Designing a minibinder against glutamyl-tRNA amidotransferase

This site on glutamyl-tRNA amidotransferase poses a problem of mixed chemistry. Its helices display nonpolar side chains among acidic and basic ones, so a binder must cover greasy surface without stranding charges away from water.

Target sequence: MSLTEQINTDIKNAMKAREKEKLNALRDIKAKLLLEATASGAQEEVSEAQENKIILKLHKQRMESYALYIEQGREDLAADEKFQADIIEAYLPKMMSEEEVKAEVAQAITDLGAQGPQDMGKVMGALSKKLAGQADGKMISTLVKEGLNNL

Starting binder, with 67 residues and two helices at the interface: DDRIEDADERMYDAMYDFVEALRRALEDASGDPESRRRFRRAYREVLRAFVRYREALRARRRRAVLA

This is the structural model for those sequences.
């Protein structure tokens, strides 16, 4: 099920359950995804990487507002932001563990026939594309460097 | 007061319903490519306004707290 289909289903369920605050959080997510889709031309498809960027940014913005309201002693408003952040978390990409990234690095080195550090760009190019939004870029580059040096 | 909050909520619901109606019309649109392109541009602008409206409401709340 695509992200858009999942969000549409969750909106319908929130409407049936009369969960107004959840409905509004979901509608905000959908609106941003739709806006991105209109930039993609006639196909109106949003890549998974772009979807992940949108979800991550929304979550970050909600948590920043949460922290602000805590600092200002407005726990009522902070609770609203945390609630919305929790709704958004259901759509966050699963971040890969270090061990999972190591496995992907090893596979990419084998698949590309990489022989040493001179192949860093080739391996990084492939992994940046494959793992976009699922792993920290610095972690990927560190593990690729280690993997190539250990050949 | 409650009346202002109720009006904001009704505005949000109406804007969302309008955006959804436009999206469905765009999906059903047939006709020459120029008309579809113009309609899509209009839909995008309304959708952008909806997103900005929501963000403006959130910014207003933050400013009120910091004031």
């Amino acid at each position: 099920m695509s992200l858009t289909e999942q969000i549409n289903t969750d909106i319908k369920n929130a409407m049936k359950a009369r969960e107004k605050e959840k409905l509004n959080a979901l509608r905000d997510i959908k609106a941003k995804l739709l806006l991105e889709a209109t930039a993609s031309g006639a196909q109106e498809e949003v890549s998974e990487a772009q979807e992940n960027k949108i979800i991550l940014k929304l979550h970050k913005q909600r948590m920043e507002s949460y922290a602000l309201y805590i600092e200002q002693g407005r726990e009522d408003l902070a609770a609203d932001e945390k609630f919305q952040a929790d709704i958004i978390e259901a759509y966050l990409p699963k971040m890969m563990s270090e061990e999972e990234v190591k496995a992907e690095v090893a596979q990419a080195i084998t698949d590309l026939g990489a022989q040493g550090p001179q192949d860093m760009g080739k391996v990084m190019g492939a992994l940046s594309k494959k793992l976009a939004g699922q792993a920290d870029g610095k972690m990927i580059s560190t593990l690729v460097k280690e993997g190539l040096n250990n050949l | 007061d409650d009346r202002i909050e109720d009006a904001d909520e009704r505005m949000y619901d109406a804007m969302y319903d309008f955006v959804e109606a436009l999206r469905r019309a765009l999906e059903d649109a047939s006709g020459d490519p120029e008309s579809r392109r113009r309609f899509r541009r209009a839909y995008r602008e309304v959708l952008r306004a909806f997103v900005r409206y929501r963000e403006a409401l959130r910014a207003r709340r933050r400013r009120a707290v910091l004031a």

All structures and outcomes here reflect how a computational model sees the interface, and none was measured in a laboratory. Each mutant carries substitutions in the binder and is compared with the incumbent, the best design so far, which it replaces only by doing better.

Does Tyr12→His/Leu66→Gly affect binding? Tyr12, in the binder's first helix, touches target Asn24 and Arg27 and hydrogen-bonds to Asp28 and the Asn24 backbone. Leu66, in the second, touches target Leu68 and Gln72.

Prediction: It doesn't appear to, and the incumbent stays. His12 hydrogen-bonds to target Asn24, while Gly66 has no lasting partner. Histidine may preserve enough of tyrosine's polar role here.

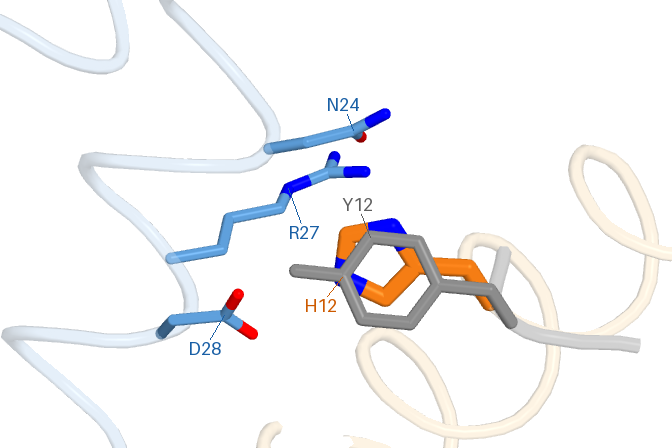
Tyr12→His beside target Asn24, Arg27 and Asp28, with the old side chain gray, the new one orange and target residues blue. Only one of the repeated predictions is pictured each time, with dashes for its possible hydrogen bonds; some don't hold up in repeat predictions, and the text doesn't count them.

Is Tyr12→Phe/Arg62→Pro an improvement? Tyr12 hydrogen-bonds to target Asn24 and Asp28, and binder Arg62, in the second helix, lies against target Leu68 and Tyr69.

Prediction: No, a large regression. Phe12 retains packing but no hydrogen bonds. The Pro62 backbone bonds to target Arg74, while neighboring binder residues lose contacts. The missing hydroxyl and proline's tendency to disrupt helices could both contribute.

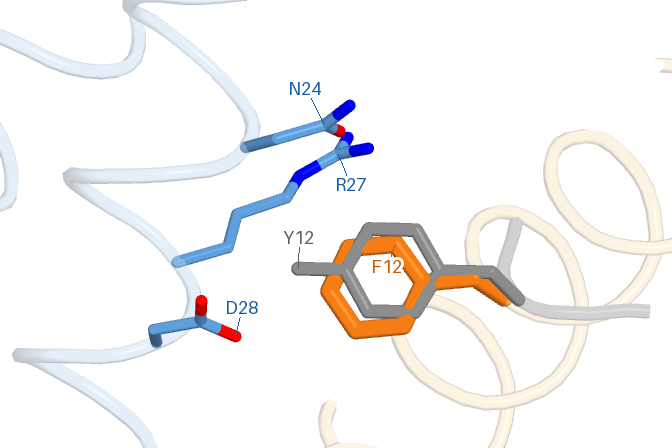
Tyr12→Phe near target Asn24, Arg27 and Asp28.

Does Tyr12→Glu/Tyr16→Leu leave binding intact? Both first-helix tyrosines rest against target Arg27, and Tyr12 also bonds to target Asn24 and Asp28.

Prediction: No, it impairs binding. Leu16 reaches target Arg27, Lys30 and Ala31, but Glu12 makes no stable contact. A carboxylate may be unwelcome near target Asp28, though its effect is not isolated.

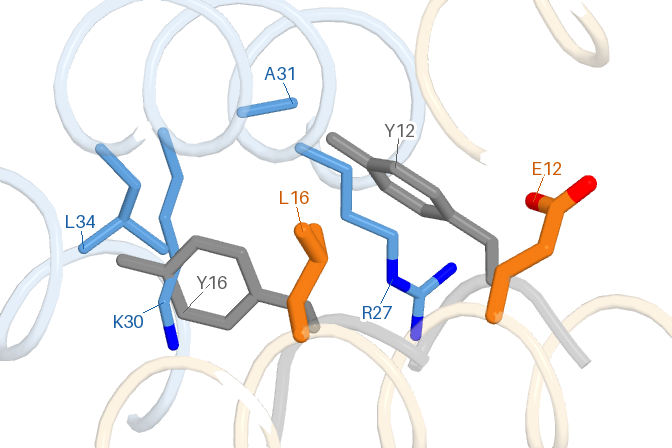
Tyr12→Glu/Tyr16→Leu near target Arg27, Lys30 and Ala31, with the old binder overlaid on the new pose.

Briefly, what does Tyr16→Ile/Arg61→Asn do to binding? Tyr16 touches target Arg27, and Arg61, in the second helix, touches target Leu77.

Prediction: Impairs it greatly. Asn61 still meets target Leu77, but Ile16 disengages, and binder Tyr12 and Asp13 lose target Asn24 and Lys20, respectively. A short, branched side chain may seat the first helix poorly.

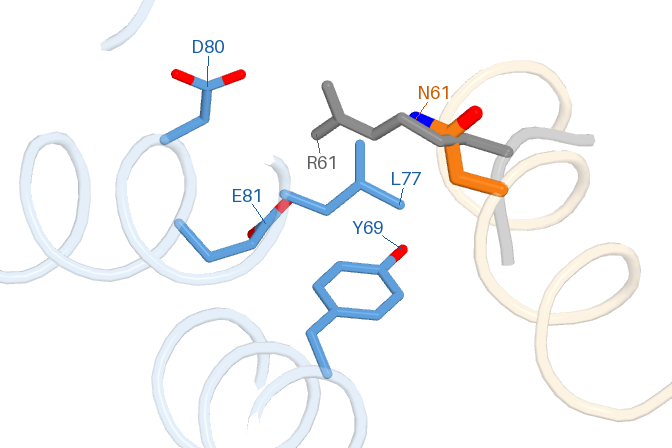
Arg61→Asn near target Tyr69, Leu77, Asp80 and Glu81.

Is Arg44→Leu/Leu47→Gln helpful, harmful or neutral? In the second helix, Arg44 hydrogen-bonds to target Thr38 and touches Ala39, while Leu47 covers target Ala31, Leu34 and Leu35.

Prediction: Very harmful. Leu44 touches target Leu34 and Thr38 without a hydrogen bond, and Gln47 retains only Leu34. A polar amide probably suits this nonpolar patch poorly, and the lost bond may add to the cost.

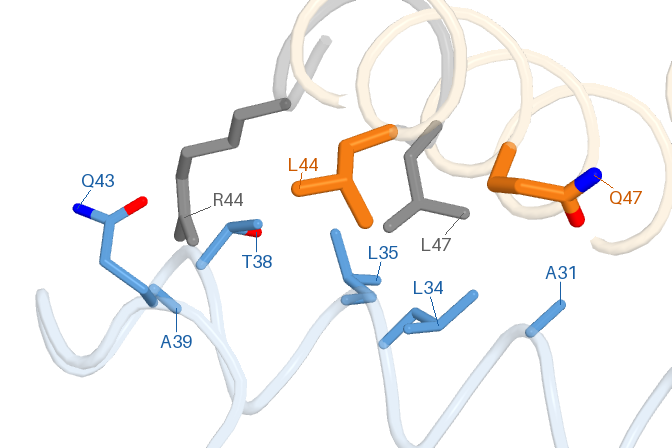
Arg44→Leu/Leu47→Gln facing target Ala31, Leu34, Leu35 and Thr38.

Does Glu9→Gln/Tyr16→Phe affect binding? In the first helix, Glu9 forms a salt bridge with target Lys20, and Tyr16 leans on target Arg27.

Prediction: It seems to: binding improves, and this mutant becomes the incumbent. Gln9 hydrogen-bonds to target Asn24, Phe16 touches target Arg27 and Lys30, and binder Asp17 gains a salt bridge to Arg27. Together these may outweigh the lost charge pair.

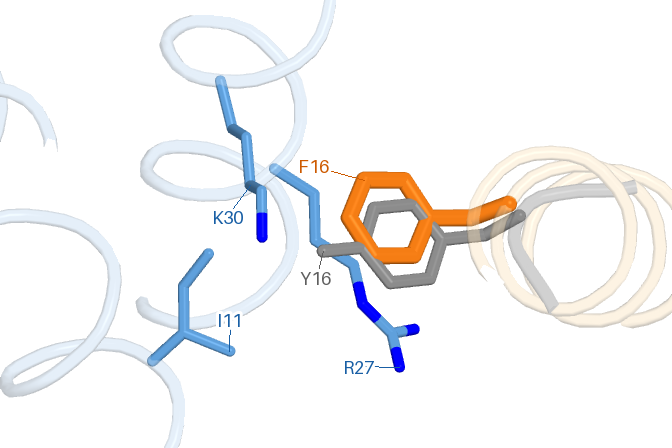
Tyr16→Phe near target Ile11, Arg27 and Lys30.

Is Arg54→Glu/Arg61→Gln an improvement? In the second helix, Arg54 pairs with target Asp28, and Arg61 now touches target Tyr69 and Leu77.

Prediction: Yes, an improvement, and both substitutions join the incumbent. Glu54 forms salt bridges with target Lys32 and Arg62, while Gln61 keeps the packing and hydrogen-bonds to target Tyr69. These gains plausibly offset having Glu54 near the like charge of target Asp28.

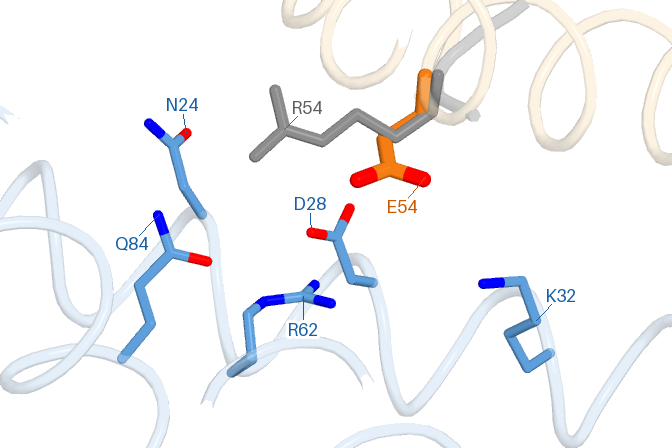
Arg54→Glu among target Asp28, Lys32 and Arg62.

Does Phe50→Tyr/Arg62→Gln leave binding intact? Second-helix Phe50 covers target Ala31, and binder Arg62 rests on target Leu68 and Tyr69.

Prediction: No, it severely impairs binding. Both replacements keep those contacts, and Gln62 adds a hydrogen bond to target Ser65. Local contacts do not explain the decline, although binder Tyr12 and Glu55 lose interactions elsewhere.

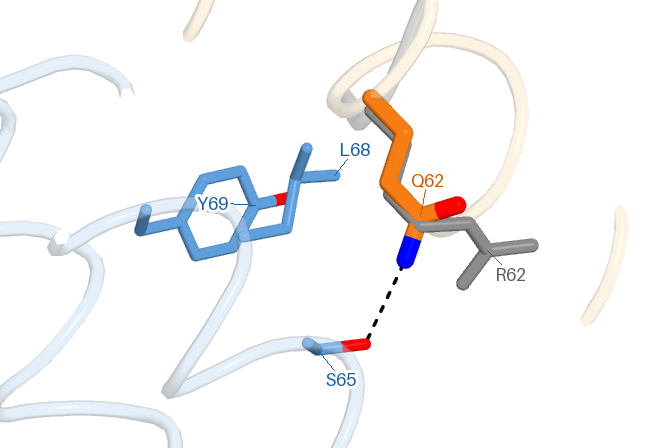
Binder Arg62→Gln near target Ser65, Leu68 and Tyr69.

In short, what does Tyr12→Phe/Leu47→Ile do to binding? Tyr12 bonds to target Asn24 and Asp28, and Leu47 spans target Ala31, Leu34 and Leu35.

Prediction: Impairs it sharply. Phe12 only grazes target Arg27, and Ile47 misses target Ala31. Even these conservative changes remove a hydroxyl and shift a branch point, and either could spoil the fit.

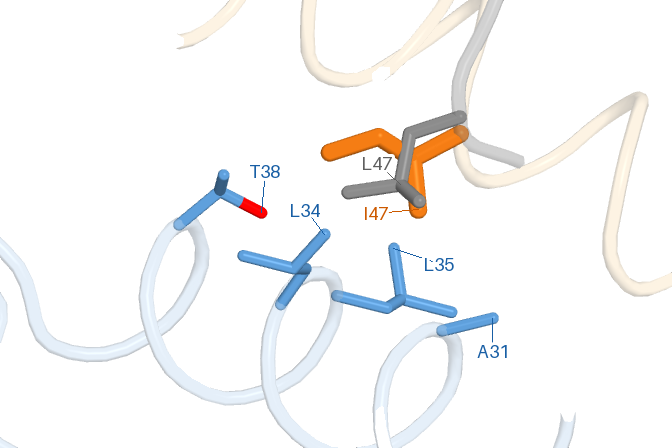
Leu47→Ile facing target Ala31, Leu34 and Leu35.

Does Arg23→Pro/Arg58→Phe help, hurt or do neither? First-helix Arg23 touches target Leu34. Second-helix Arg58 lies against target Arg62 and pairs with target Glu81.

Prediction: It hurts badly. Pro23 has no steady partner, Phe58 keeps only target Arg62, and binder Glu54 loses its bridge to that arginine. Helix distortion and lost charge pairing are both plausible causes.

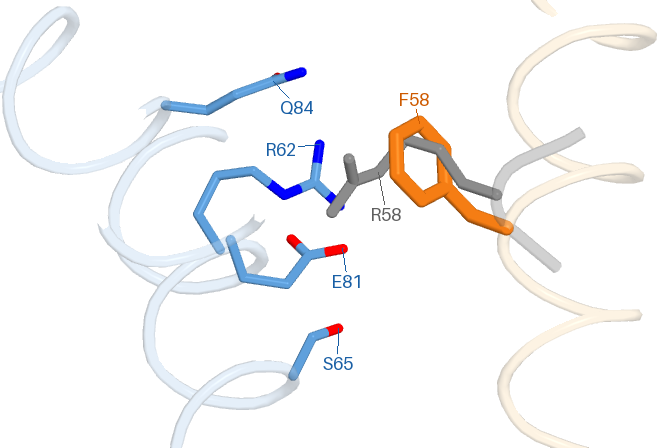
Arg58→Phe near target Arg62, Ser65, Glu81 and Gln84.

Does Arg23→Lys/Arg58→Phe affect binding? Again, Arg23 touches target Leu34, and Arg58 pairs with target Glu81.

Prediction: It seems to: binding weakens greatly. Lys23 preserves the charge and the Leu34 contact, yet salt bridges to target Glu81, Arg62 and Lys32 disappear. A second decline without proline casts suspicion on Phe58, though it is never tested alone.

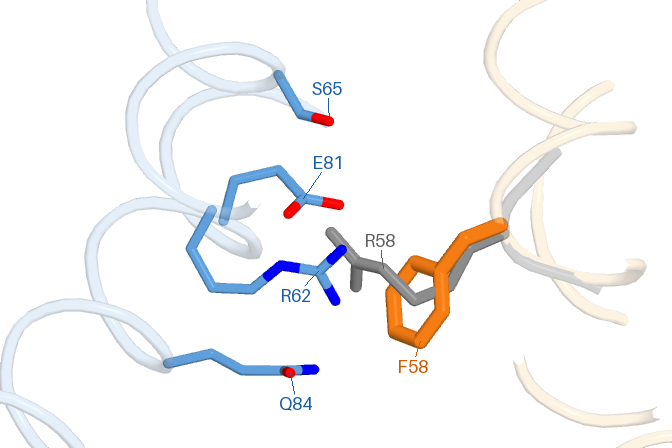
Arg58→Phe beside target Arg62 and Glu81.

Is Arg40→Trp/Leu47→Phe an improvement? Second-helix Arg40 only brushes target Ala42, in a loop, while Leu47 sits on target Ala31, Leu34 and Leu35.

Prediction: No, a large regression. Trp40 reaches target Thr38, Ala42 and Gln43, but Phe47 misses Leu35, and binder Gln9 and Tyr12 lose their bonds to target Asn24. Added bulk at either position may displace the binder.

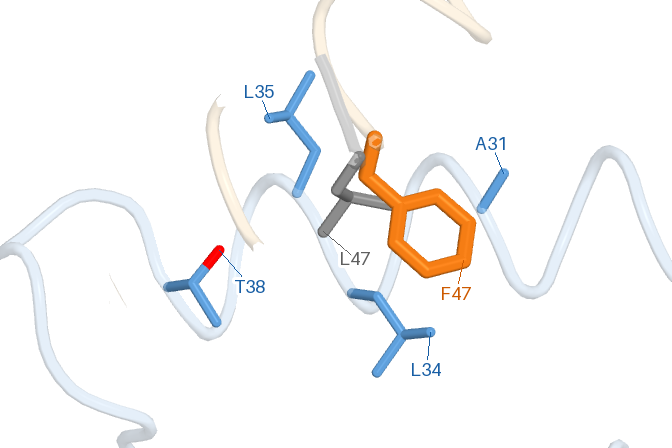
Leu47→Phe facing target Ala31, Leu34 and Leu35.

Does Asp13→Tyr/Leu47→Trp leave binding intact? First-helix Asp13 forms salt bridges with target Lys20 and Arg27, and Leu47 covers the target's nonpolar patch.

Prediction: No, binding is much weaker. Trp47 retains the patch and bonds to the backbone of target Ala31. Tyr13 bonds to the backbone of target Asn24, which binder Tyr12 releases. The new contacts probably cannot repay the lost salt bridges and possible crowding.

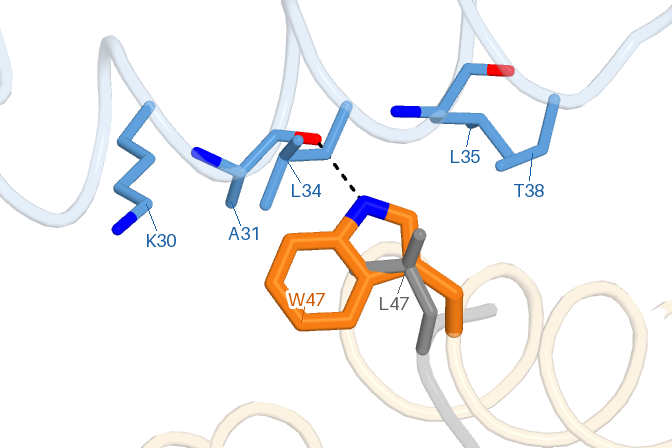
Leu47→Trp near target Lys30, Ala31, Leu34 and Leu35.

Briefly, what does Tyr12→His/Val65→Gly do to binding? Tyr12 bonds to target Asn24 and Asp28, and Val65, late in the second helix, touches target Tyr69 and Gln72.

Prediction: Impairs it greatly. His12 contacts target Asn24 and Arg27, while Gly65 offers only a backbone bond to target Arg74. Since His12 is tolerated in an earlier background, lost valine packing or a looser helix is suspect, though unproven.

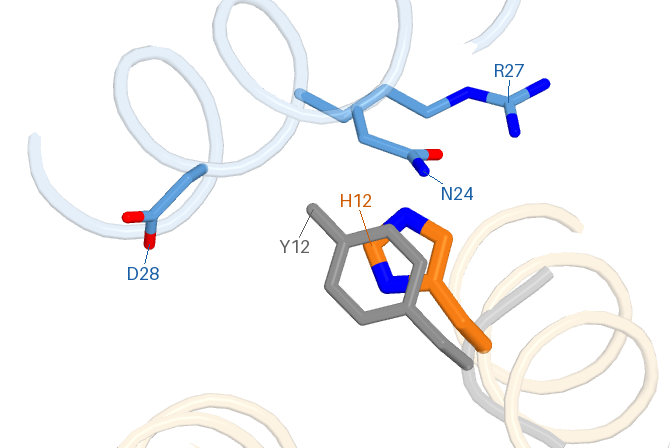
Tyr12→His near target Asn24, Arg27 and Asp28.

Is Arg40→Trp/Leu47→Met helpful, harmful or neutral? Arg40 skims target Ala42, and Leu47 meets target Ala31, Leu34 and Leu35.

Prediction: Very harmful. Met47 keeps those partners and Trp40 spreads over target Thr38, Ala42 and Gln43, but binder Tyr12 loses its hydrogen bonds and packing. Either substitution may shift the binder at the first helix's expense.

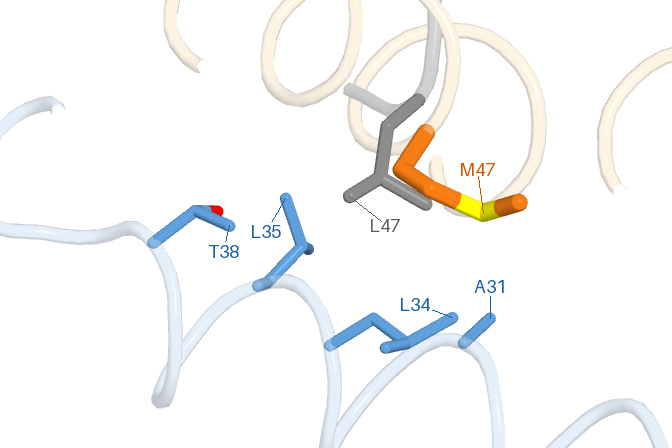
Leu47→Met facing target Ala31, Leu34 and Leu35.

Does Phe50→Ile/Glu55→Ser affect binding? In the second helix, Phe50 covers target Ala31, and Glu55 pairs with target Lys32.

Prediction: It seems to: binding weakens. Ile50 scarcely reaches Ala31, and Ser55 finds no stable partner. The smaller side chains probably give up useful packing and charge attraction.

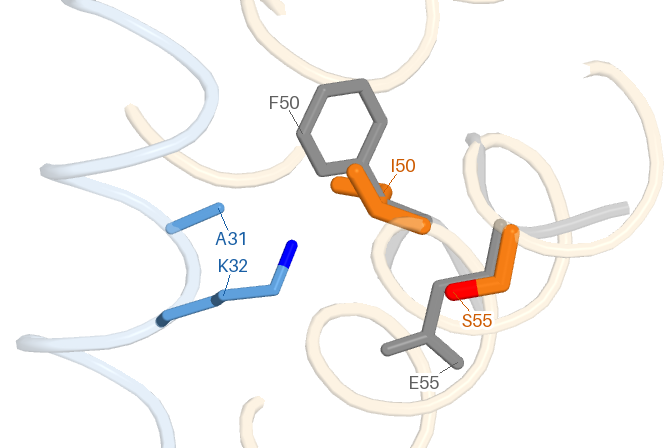
Phe50→Ile/Glu55→Ser opposite target Ala31 and Lys32.

Is Glu20→Tyr/Arg58→Gln an improvement? First-helix Glu20 forms a salt bridge with target Lys30, as Arg58 does with target Glu81.

Prediction: No, a large regression. The model cannot place this mutant reliably, so its contacts are unknown. Removing a charge pair from each helix may leave too little to orient it.

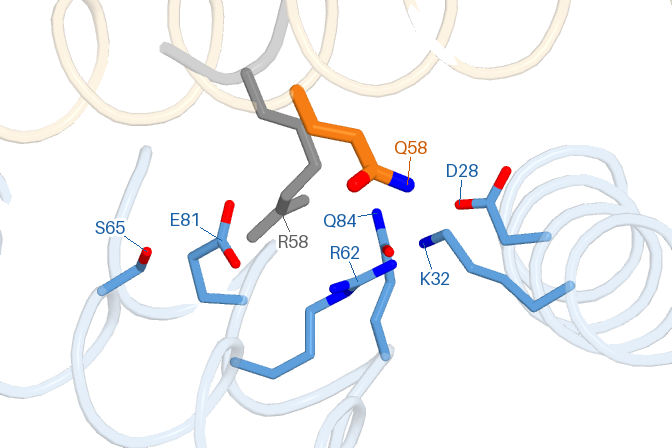
Arg58→Gln near target Arg62, Glu81 and Gln84, with the mutant overlaid on the earlier design's pose.

Does Phe16→Tyr/Arg40→Glu leave binding intact? Phe16 rests on target Arg27, and Arg40 lies at the fringe of target Ala42.

Prediction: Yes, essentially untouched, so the incumbent stays. Tyr16 keeps the Arg27 contact, and Glu40 has no regular partner. Binder Asp17 and Glu54 lose bridges to target Arg27 and Lys32, respectively, at no evident net cost. Either ring seems acceptable at position 16.

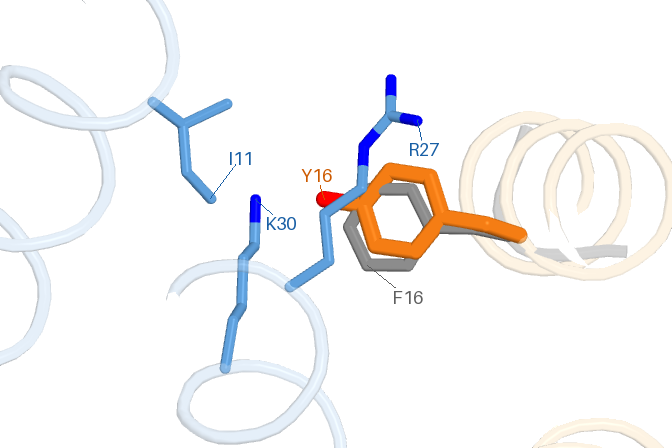
Phe16→Tyr near target Ile11, Arg27 and Lys30.

The best design overall carries Glu9→Gln/Tyr16→Phe/Arg54→Glu/Arg61→Gln. It is predicted to be far better than the start, with a confidently modelled interface.

Final sequence: DDRIEDADQRMYDAMFDFVEALRRALEDASGDPESRRRFRRAYREVLRAFVRYEEALRARQRRAVLA

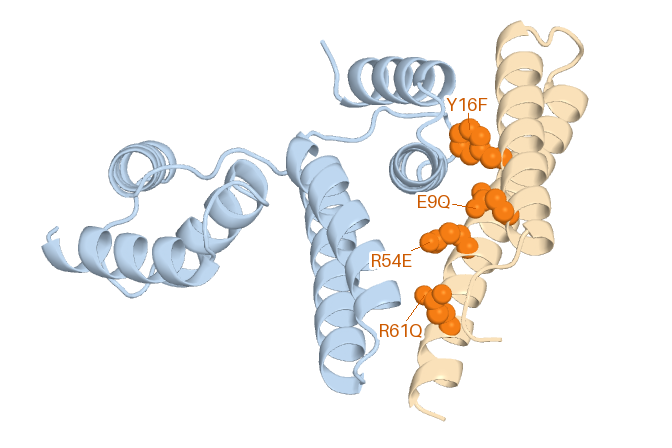
The final complex, with the target pale blue, the binder pale orange and side chains that differ from the start as orange spheres.

The predictions favor a compact nonpolar center flanked by matched polar groups, although paired substitutions leave individual roles inferred. Binder Leu47, Phe50 and Val51 cover the patch formed by target Ala31, Leu34 and Leu35. On the first helix, the favored design has hydrogen-bonding Gln9 and Tyr12, an aromatic ring at 16, and acids at 13, 17 and 20 facing target Lys20, Arg27 and Lys30. On the second, it has acids at 54 and 55 near target Lys32, the former also reaching target Arg62, and Arg58 for target Glu81. Binder Gln61, Arg62 and Val65 gather around target Tyr69.

The predictions disfavor mutants that replace Leu47, put proline in a helix, remove the charge at 58 or leave position 12 without hydrogen bonds. They also discourage adding bulk that gains local contacts while established ones disappear elsewhere.